Variants of a minibinder against a Methanoregulaceae phosphatase

The target was a low molecular weight phosphatase family protein from Methanoregulaceae.

Target sequence: MPARLPRMCSIWRPGNAWRSTKDEKEARVMEPKTVLFICSFNSVRSQIAEGLLNARCPRRYRAFSAGVAPGGLSPYAVLVMREEGIDISSQKSKSLSAFPSMKFDFVVTMCDHAKLAATGAIPEGTTRIHRDFVSPSEVQENKELVFAEFRALREDIDAWLSDIFPDCPKTGEPGNRETEP

Starting binder sequence: QGISIRPKPFSSLEDYKNPKNVDQQRAVGGMMIGQIYEGLKEGVSDEELIKRLKEFIREFLGVELSDEEAEKLYKRLKKIAEKYLELYKEILQ

Predicted structure:
């Protein structure tokens, strides 16, 4: 098989790849829309949402996350995501200051605290989405109860992502080619 | 002077124990555990973590704990945070 450089003349920009006529339609969607998920801690809710969306639709969406007061990535969040085959262990807990321009196609706030903190920093014209998710109870010694709450939260967020991004069906559904490596 | 944009979620320990919004109680509780867990992971001393806990409780619950009260609370929260540290070690394997 001949290995060819992409026809650079079709694009003439770094980072673009040569494509056929069918690929030209796909190239109009090769620039994924950017999504910032914000919760209070960037420990659980926004980390799970980032992991789910990036695993589900990497060609259509590129997700990021931040918190108002970062509290570190929760090990429960990492473990319940591994149950779904999604590895978020390298994701970082970080404050909104990691994104000073806040230039995203979507800014998604996942609690009232995050909505209040982010409102003044979001550029005009940005699509804003809000849904309040209850933080799991982590001030208890029974790990099985904590895991149960984290799993329920994961499932609630996963279902919600289908509602807010209907062009991003769940992994394995007919027509979803976004999740292929 | 810059004004903190982090609203105080509670005004007292009783307000925290009987919250109008369970999400805020759980969120504040998670922040306490998370800060202790991160400090334990980084090798921060118990003395420093108790100081940070006192500052956190003053900021979020409006309560000034005595050193004795803070140490007692810290010992309980440390047990929970140590379980987090065990899970973190499992993740790295």
């Amino acid at each position: 098989m001949p290995a060819r450089l992409p026809r650079m003349c079709s694009i003439w920009r770094p980072g673009n790849a040569w494509r056929s006529t069918k690929d030209e339609k796909e190239a109009r969607v090769m620039e994924p829309k950017t999504v910032l998920f914000i919760c209070s801690f960037n420990s659980v809710r926004s980390q799970i949402a980032e992991g789910l969306l990036n695993a589900r639709c990497p060609r259509r969406y590129r997700a990021f996350s931040a918190g108002v007061a970062p509290g570190g990535l929760s090990p429960y969040a990492v473990l319940v995501m591994r149950e779904e085959g999604i590895d978020i262990s390298s994701q970082k807990s970080k404050s909104l200051s990691a994104f000073p321009s806040m230039k995203f196609d979507f800014v998604v706030t996942m609690c009232d605290h995050a909505k209040l903190a982010a409102t003044g920093a979001i550029p005009e014209g940005t699509t804003r989405i809000h849904r309040d998710f209850v933080s799991p109870s982590e001030v208890q010694e029974n790990k099985e109860l904590v895991f149960a709450e984290f799993r329920a939260l994961r499932e609630d967020i996963d279902a919600w992502l289908s509602d807010i991004f209907p062009d991003c069906p769940k992994t394995g559904e007919p027509g979803n080619r976004e999740t292929e490596p | 002077q810059g004004i903190s944009i982090r609203p105080k979620p509670f005004s007292s320990l009783e307000d925290y124990k009987n919250p109008k919004n369970v999400d805020q109680q759980r969120a504040v509780g998670g922040m306490m555990i998370g800060q202790i867990y991160e400090g334990l992971k980084e090798g921060v001393s118990d003395e420093e973590l108790i100081k940070r806990l006192k500052e956190f409780i003053r900021e979020f619950l409006g309560v000034e704990l005595s050193d004795e009260e803070a140490e007692k609370l810290y010992k309980r929260l440390k047990k929970i945070a140590e379980k987090y540290l065990e899970l973190y070690k499992e993740i790295l394997q």

Nothing here was measured; all structures and binding outcomes are computational predictions.

The first design changed binder Asp23 to Met, and the predicted call was much weaker binding. In the parent, this helix 2 aspartate formed a salt bridge with target Arg45, lay against Val134 and hydrogen-bonded to the Ser135 backbone. The variant could not be placed reliably, plausibly because methionine cannot replace the carboxylate's polar interactions.

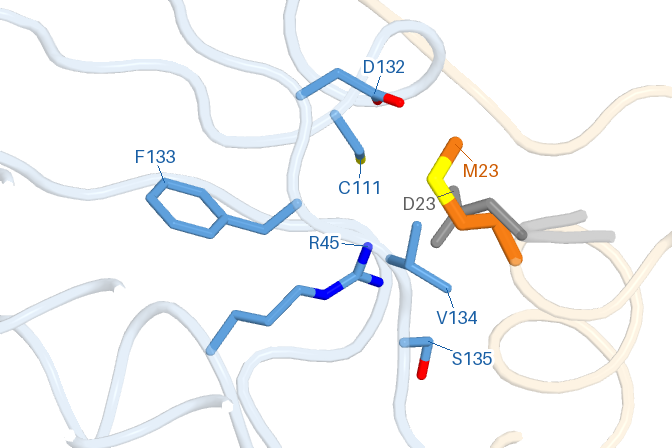
Asp23 to Met laid onto the parent's pose, with the old side chain gray, the new one orange and target residues including Arg45, Val134 and Ser135 blue. Dashes in these pictures mark polar contacts in a single prediction; the text counts only contacts that most of the models share.

Against the parent, Val28 to Met with Leu87 to Ile likely lost on binding. Val28, in helix 2, had only grazed target Phe41, whereas Leu87, in helix 4, rested on target Pro75, Tyr76 and Leu79. A beta-branched residue may fit that patch poorly, but no dependable pose emerged and neither substitution was tested alone.

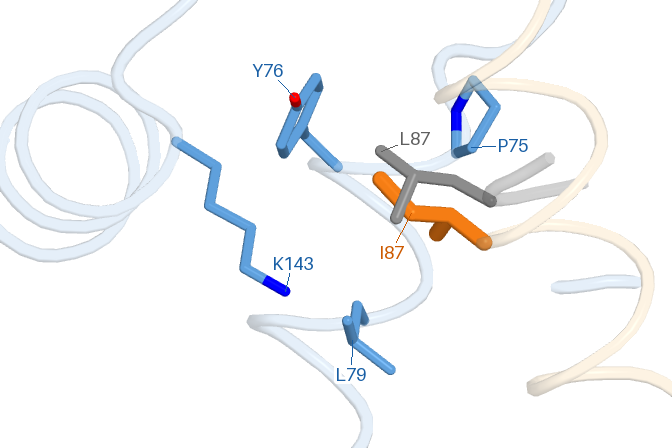
Leu87 to Ile beside target Pro75, Tyr76, Leu79 and Lys143.

The computed outcome of Asp23 to Pro with Met31 to Val was a loss of binding. Proline removed the charge that had paired with target Arg45, while valine shortened a helix 2 side chain that had reached target Phe41. Either could have contributed, and the variant's placement was uncertain.

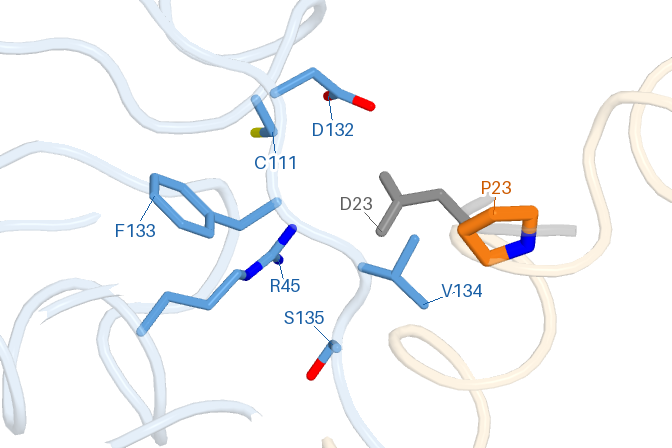
Asp23 to Pro near target Arg45, Val134 and Ser135.

With Ile91 to Met, the modelled complex seemed more loosely bound. Ile91, in helix 4, had nestled among target Pro75, Val78, Leu79 and Arg82, its backbone hydrogen-bonding to that arginine. Flexible methionine may fill this site less well, though there was no trustworthy pose to check.

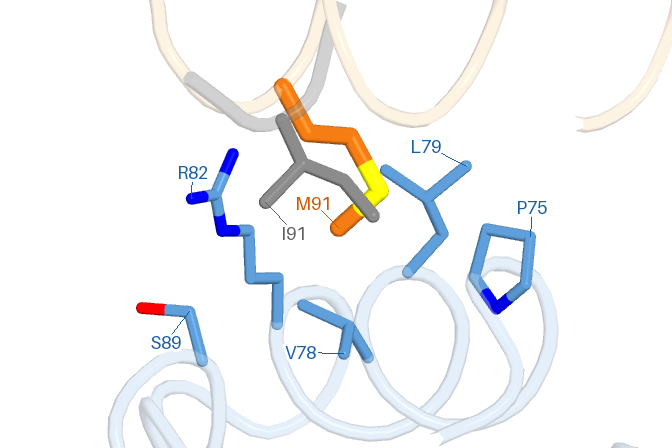
Ile91 to Met laid onto the parent's pose, with target Pro75, Val78, Leu79 and Arg82.

Next came Glu38 to Lys, predicted to do essentially nothing to binding, and it was not kept. The helix 2 glutamate had only brushed target Leu73, and lysine found no lasting partner, which probably explains the tolerance of charge reversal. New contacts elsewhere, including binder Ile33 against target Val139, brought no net benefit.

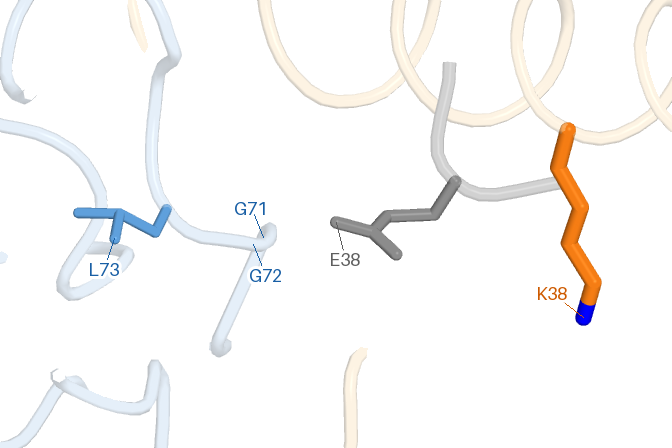
Glu38 to Lys near target Gly71, Gly72 and Leu73.

Asp23 to Gln with Ala27 to Ile was predicted to lose to the parent. Glutamine can hydrogen-bond but lacks the charge to pair with target Arg45, and isoleucine added bulk where helix 2 met target Phe41. With no reliable pose, the two effects could not be separated.

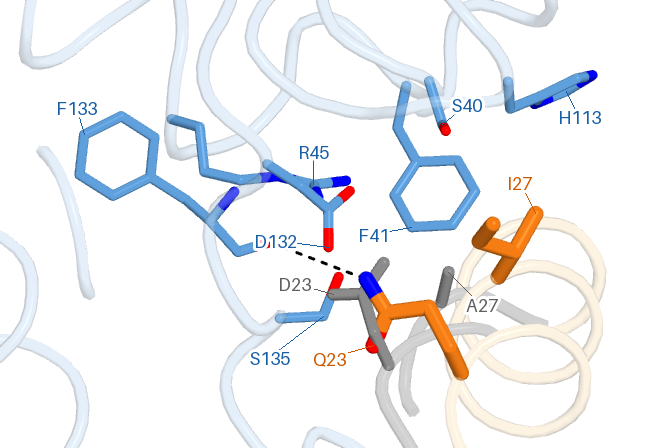
Asp23 to Gln and Ala27 to Ile, with target Phe41, Arg45 and Ser135.

The expected outcome of Ile33 to Val with Tyr84 to Phe was weaker binding. Ile33, in helix 2, had scarcely reached target Val139. Tyr84, in helix 4, had lain against target Pro75, Tyr76 and Glu138 and hydrogen-bonded to the glutamate. Losing its hydroxyl is a reasonable suspect, but the substitutions came together and the pose was unresolved.

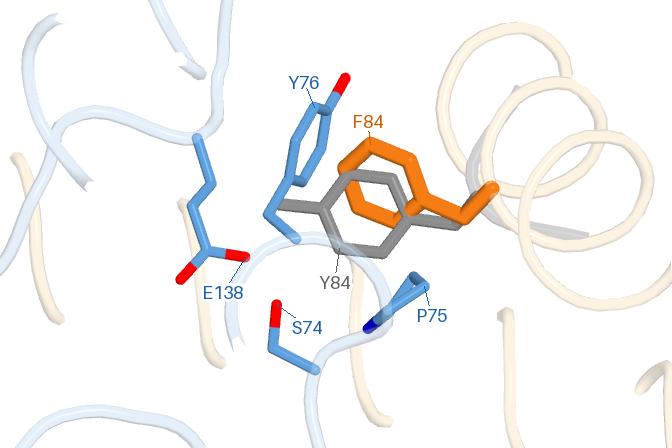
Tyr84 to Phe laid onto the parent's pose, with target Pro75, Tyr76 and Glu138.

With Asp23 to Tyr, the predicted complex seemed looser, and the binder found no convincing placement. Like methionine, proline and glutamine, tyrosine offered target Arg45 no negative charge, suggesting that the carboxylate itself mattered.

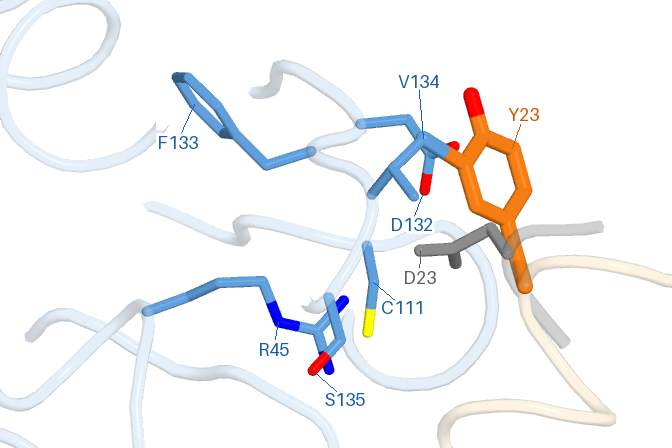
Asp23 to Tyr near target Arg45, Val134 and Ser135.

For Gly30 to Pro with Leu87 to Gly, the prediction was sharply reduced binding. Gly30 had sat within helix 2, just touching target Val139, and proline there could distort the helix. Glycine at 87 removed the side chain that had covered target Pro75, Tyr76 and Leu79. Both may have hurt, and no dependable pose remained.

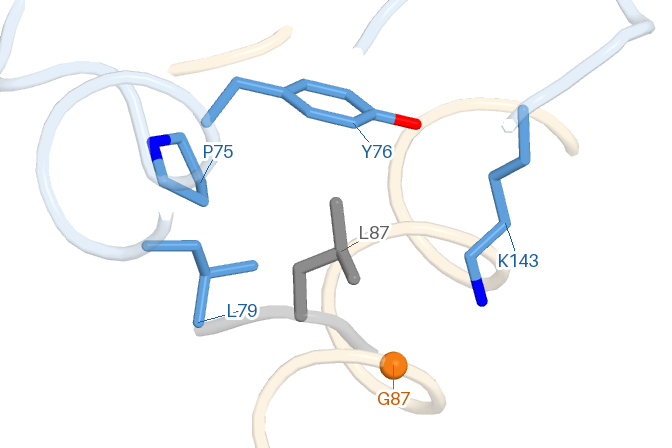
Leu87 to Gly beside target Pro75, Tyr76 and Leu79.

Against the parent, Gly34 to Tyr likely won on binding, and it was carried forward. The helix 2 glycine had hardly touched target Gly71. Tyrosine reached target Ser43, Gly71, Ser74 and Glu138 and hydrogen-bonded to Ser74 and Glu138, apparently filling an empty polar space. Binder Tyr37 also settled against target Pro75, and binder Arg26 bonded to the target Ser135 backbone.

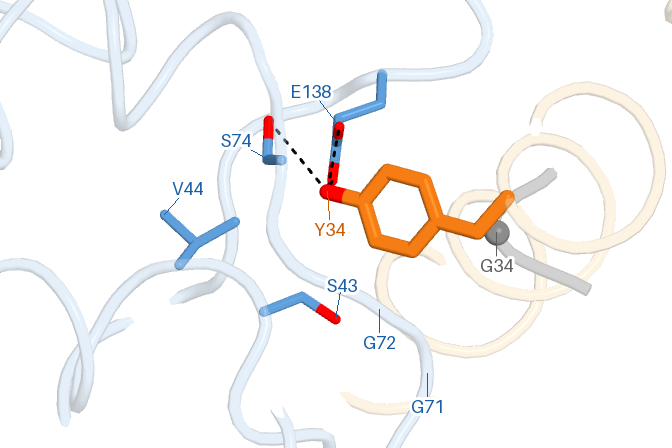
Gly34 to Tyr among target Ser43, Gly71, Ser74 and Glu138.

The computed outcome of Tyr34 to Asn with Lys83 to Asn was a gain in binding, making this the new parent. Asn34 held none of the tyrosine's contacts. In helix 4, Lys83 had leaned on target Glu141 and Lys143; Asn83 stayed against Lys143 and hydrogen-bonded to the Glu141 backbone. The pose shifted, bringing binder Ile3 onto target Phe41 and Ala69 but breaking the salt bridge from binder Arg26 to target Glu149. These mixed changes did not clearly explain the gain, and neither substitution could take sole credit.

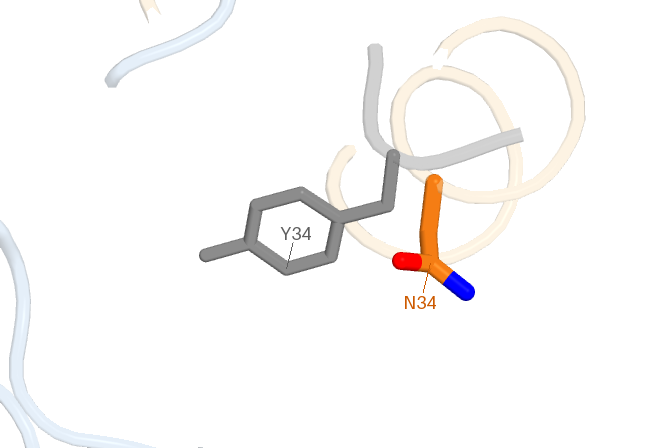
Tyr34 to Asn, with the old binder laid onto the new pose and no target residue close enough to draw.

With Arg26 to Leu and Ile80 to Leu, the modelled complex seemed more loosely bound. Arg26, in helix 2, had contacted target Phe41, Pro136 and Ser137 and bonded to the Ser135 backbone; the shorter, nonpolar leucine made no persistent contact. Leu80, in helix 4, retained target Val139 and Glu141 but lost Gln140. The contacts pointed more toward position 26, without isolating it.

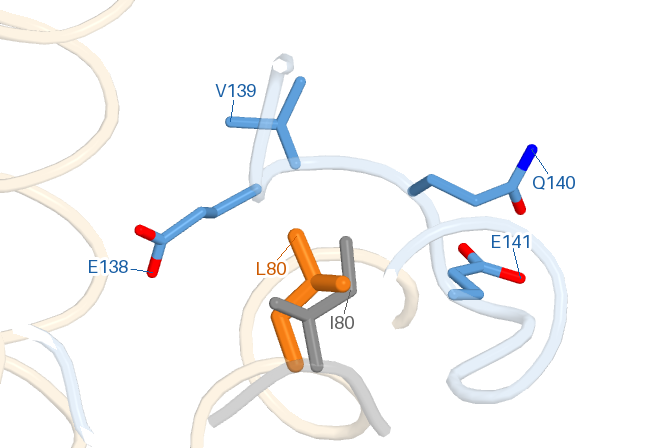
Ile80 to Leu beside target Val139, Gln140 and Glu141.

Arg76 to Trp drew a prediction of about unchanged binding and was not kept. This helix 4 position traded a salt bridge with target Glu141 for a hydrogen bond to it and packing against Val139 and Glu141. Other contacts loosened, including binder Ala27 on target Phe41, so gains and losses may have cancelled.

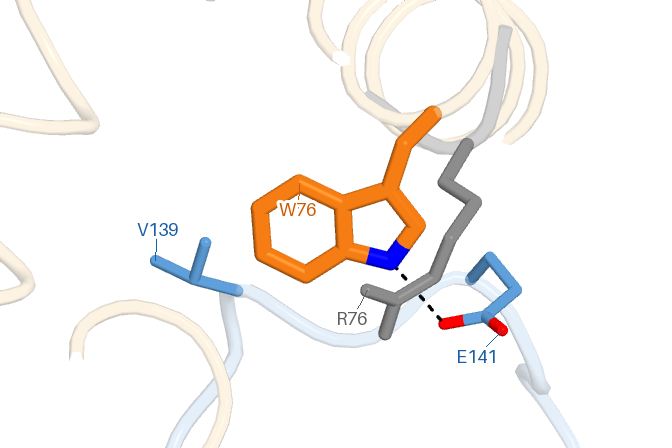
Arg76 to Trp beside target Val139 and Glu141.

Asn83 to Tyr was predicted to beat the parent, and replaced it. The bond to the target Glu141 backbone gave way to ring packing against target Tyr76 and Lys143, a plausible setting for an aromatic residue. The pose also moved, bringing binder loop residues Pro7 and Pro9 to target His113, so the benefit may not have been purely local.

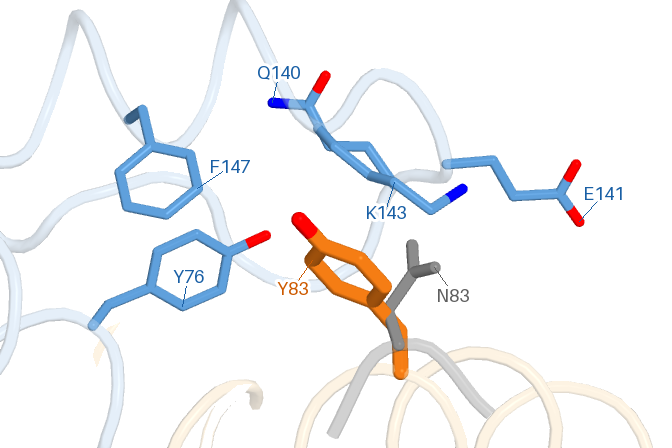
Asn83 to Tyr among target Tyr76, Glu141, Lys143 and Phe147.

The predicted outcome of Arg26 to Leu with Ala27 to Ile was a large loss of binding. Arg26 had run along target Val134 through Ser137, bonding to the Ser135 backbone, while Ala27 sat against target Phe41. The variant had no reliable pose. Both substitutions had appeared in earlier losing pairs, consistent with a lost polar anchor, crowding at Phe41, or both.

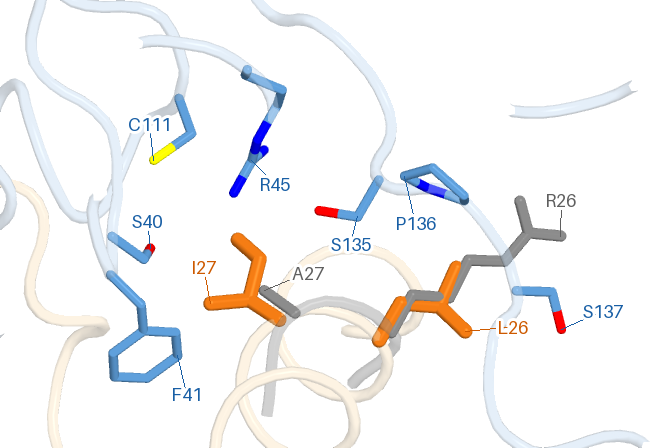
Arg26 to Leu and Ala27 to Ile laid onto the parent's pose, with target Phe41, Ser135, Pro136 and Ser137.

With Val28 to Phe, the modelled complex seemed just as tightly bound, and the parent stayed. Valine by now rested against target Phe41, whereas the larger ring only skimmed it, so extra hydrophobic surface apparently bought nothing.

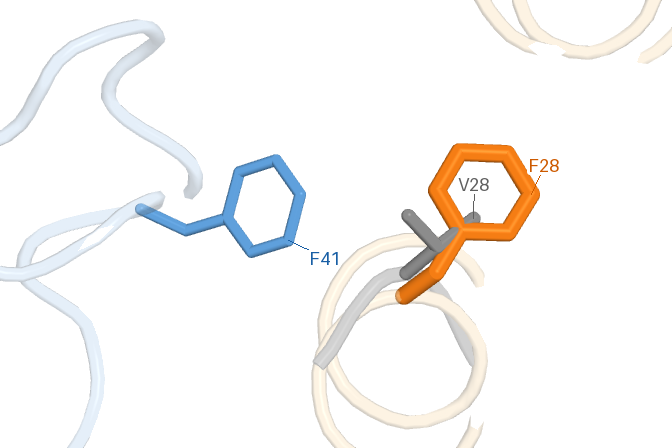
Val28 to Phe beside target Phe41.

The best design overall was the one produced by Asn83 to Tyr. It differed from the start by Gly34 to Asn and Lys83 to Tyr, and ranked far higher in predicted binding, with a confidently modelled interface.

Final binder sequence: QGISIRPKPFSSLEDYKNPKNVDQQRAVGGMMINQIYEGLKEGVSDEELIKRLKEFIREFLGVELSDEEAEKLYKRLKKIAEYYLELYKEILQ

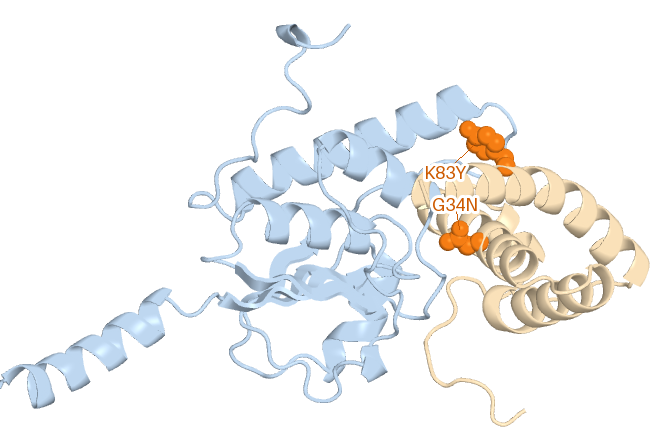
The whole final complex, with the target pale blue, the binder pale orange and the side chains that differ from the start as orange spheres.

On binder helix 2, the predictions favored a carboxylate at 23 facing target Arg45, arginine at 26 along the target's Val134 to Ser137 loop, and Ala27 and Met31 against target Phe41. Position 34 accommodated side chains able to hydrogen-bond: tyrosine improved on glycine, and asparagine bonded to the target Gly71 and Gly72 backbone in the final pose. On helix 4, they favored an aromatic ring at 83 against target Tyr76 and Lys143, Tyr84 bonded to target Glu138, and aliphatic Leu87 and Ile91 on the patch around target Pro75 and Leu79.

They most clearly disfavored neutral replacements for binder Asp23, and also methionine at 91. Paired substitutions argued, less directly, against leucine at 26, bulk at 27, proline within helix 2, removing the Tyr84 hydroxyl, and reshaping or removing the Leu87 side chain.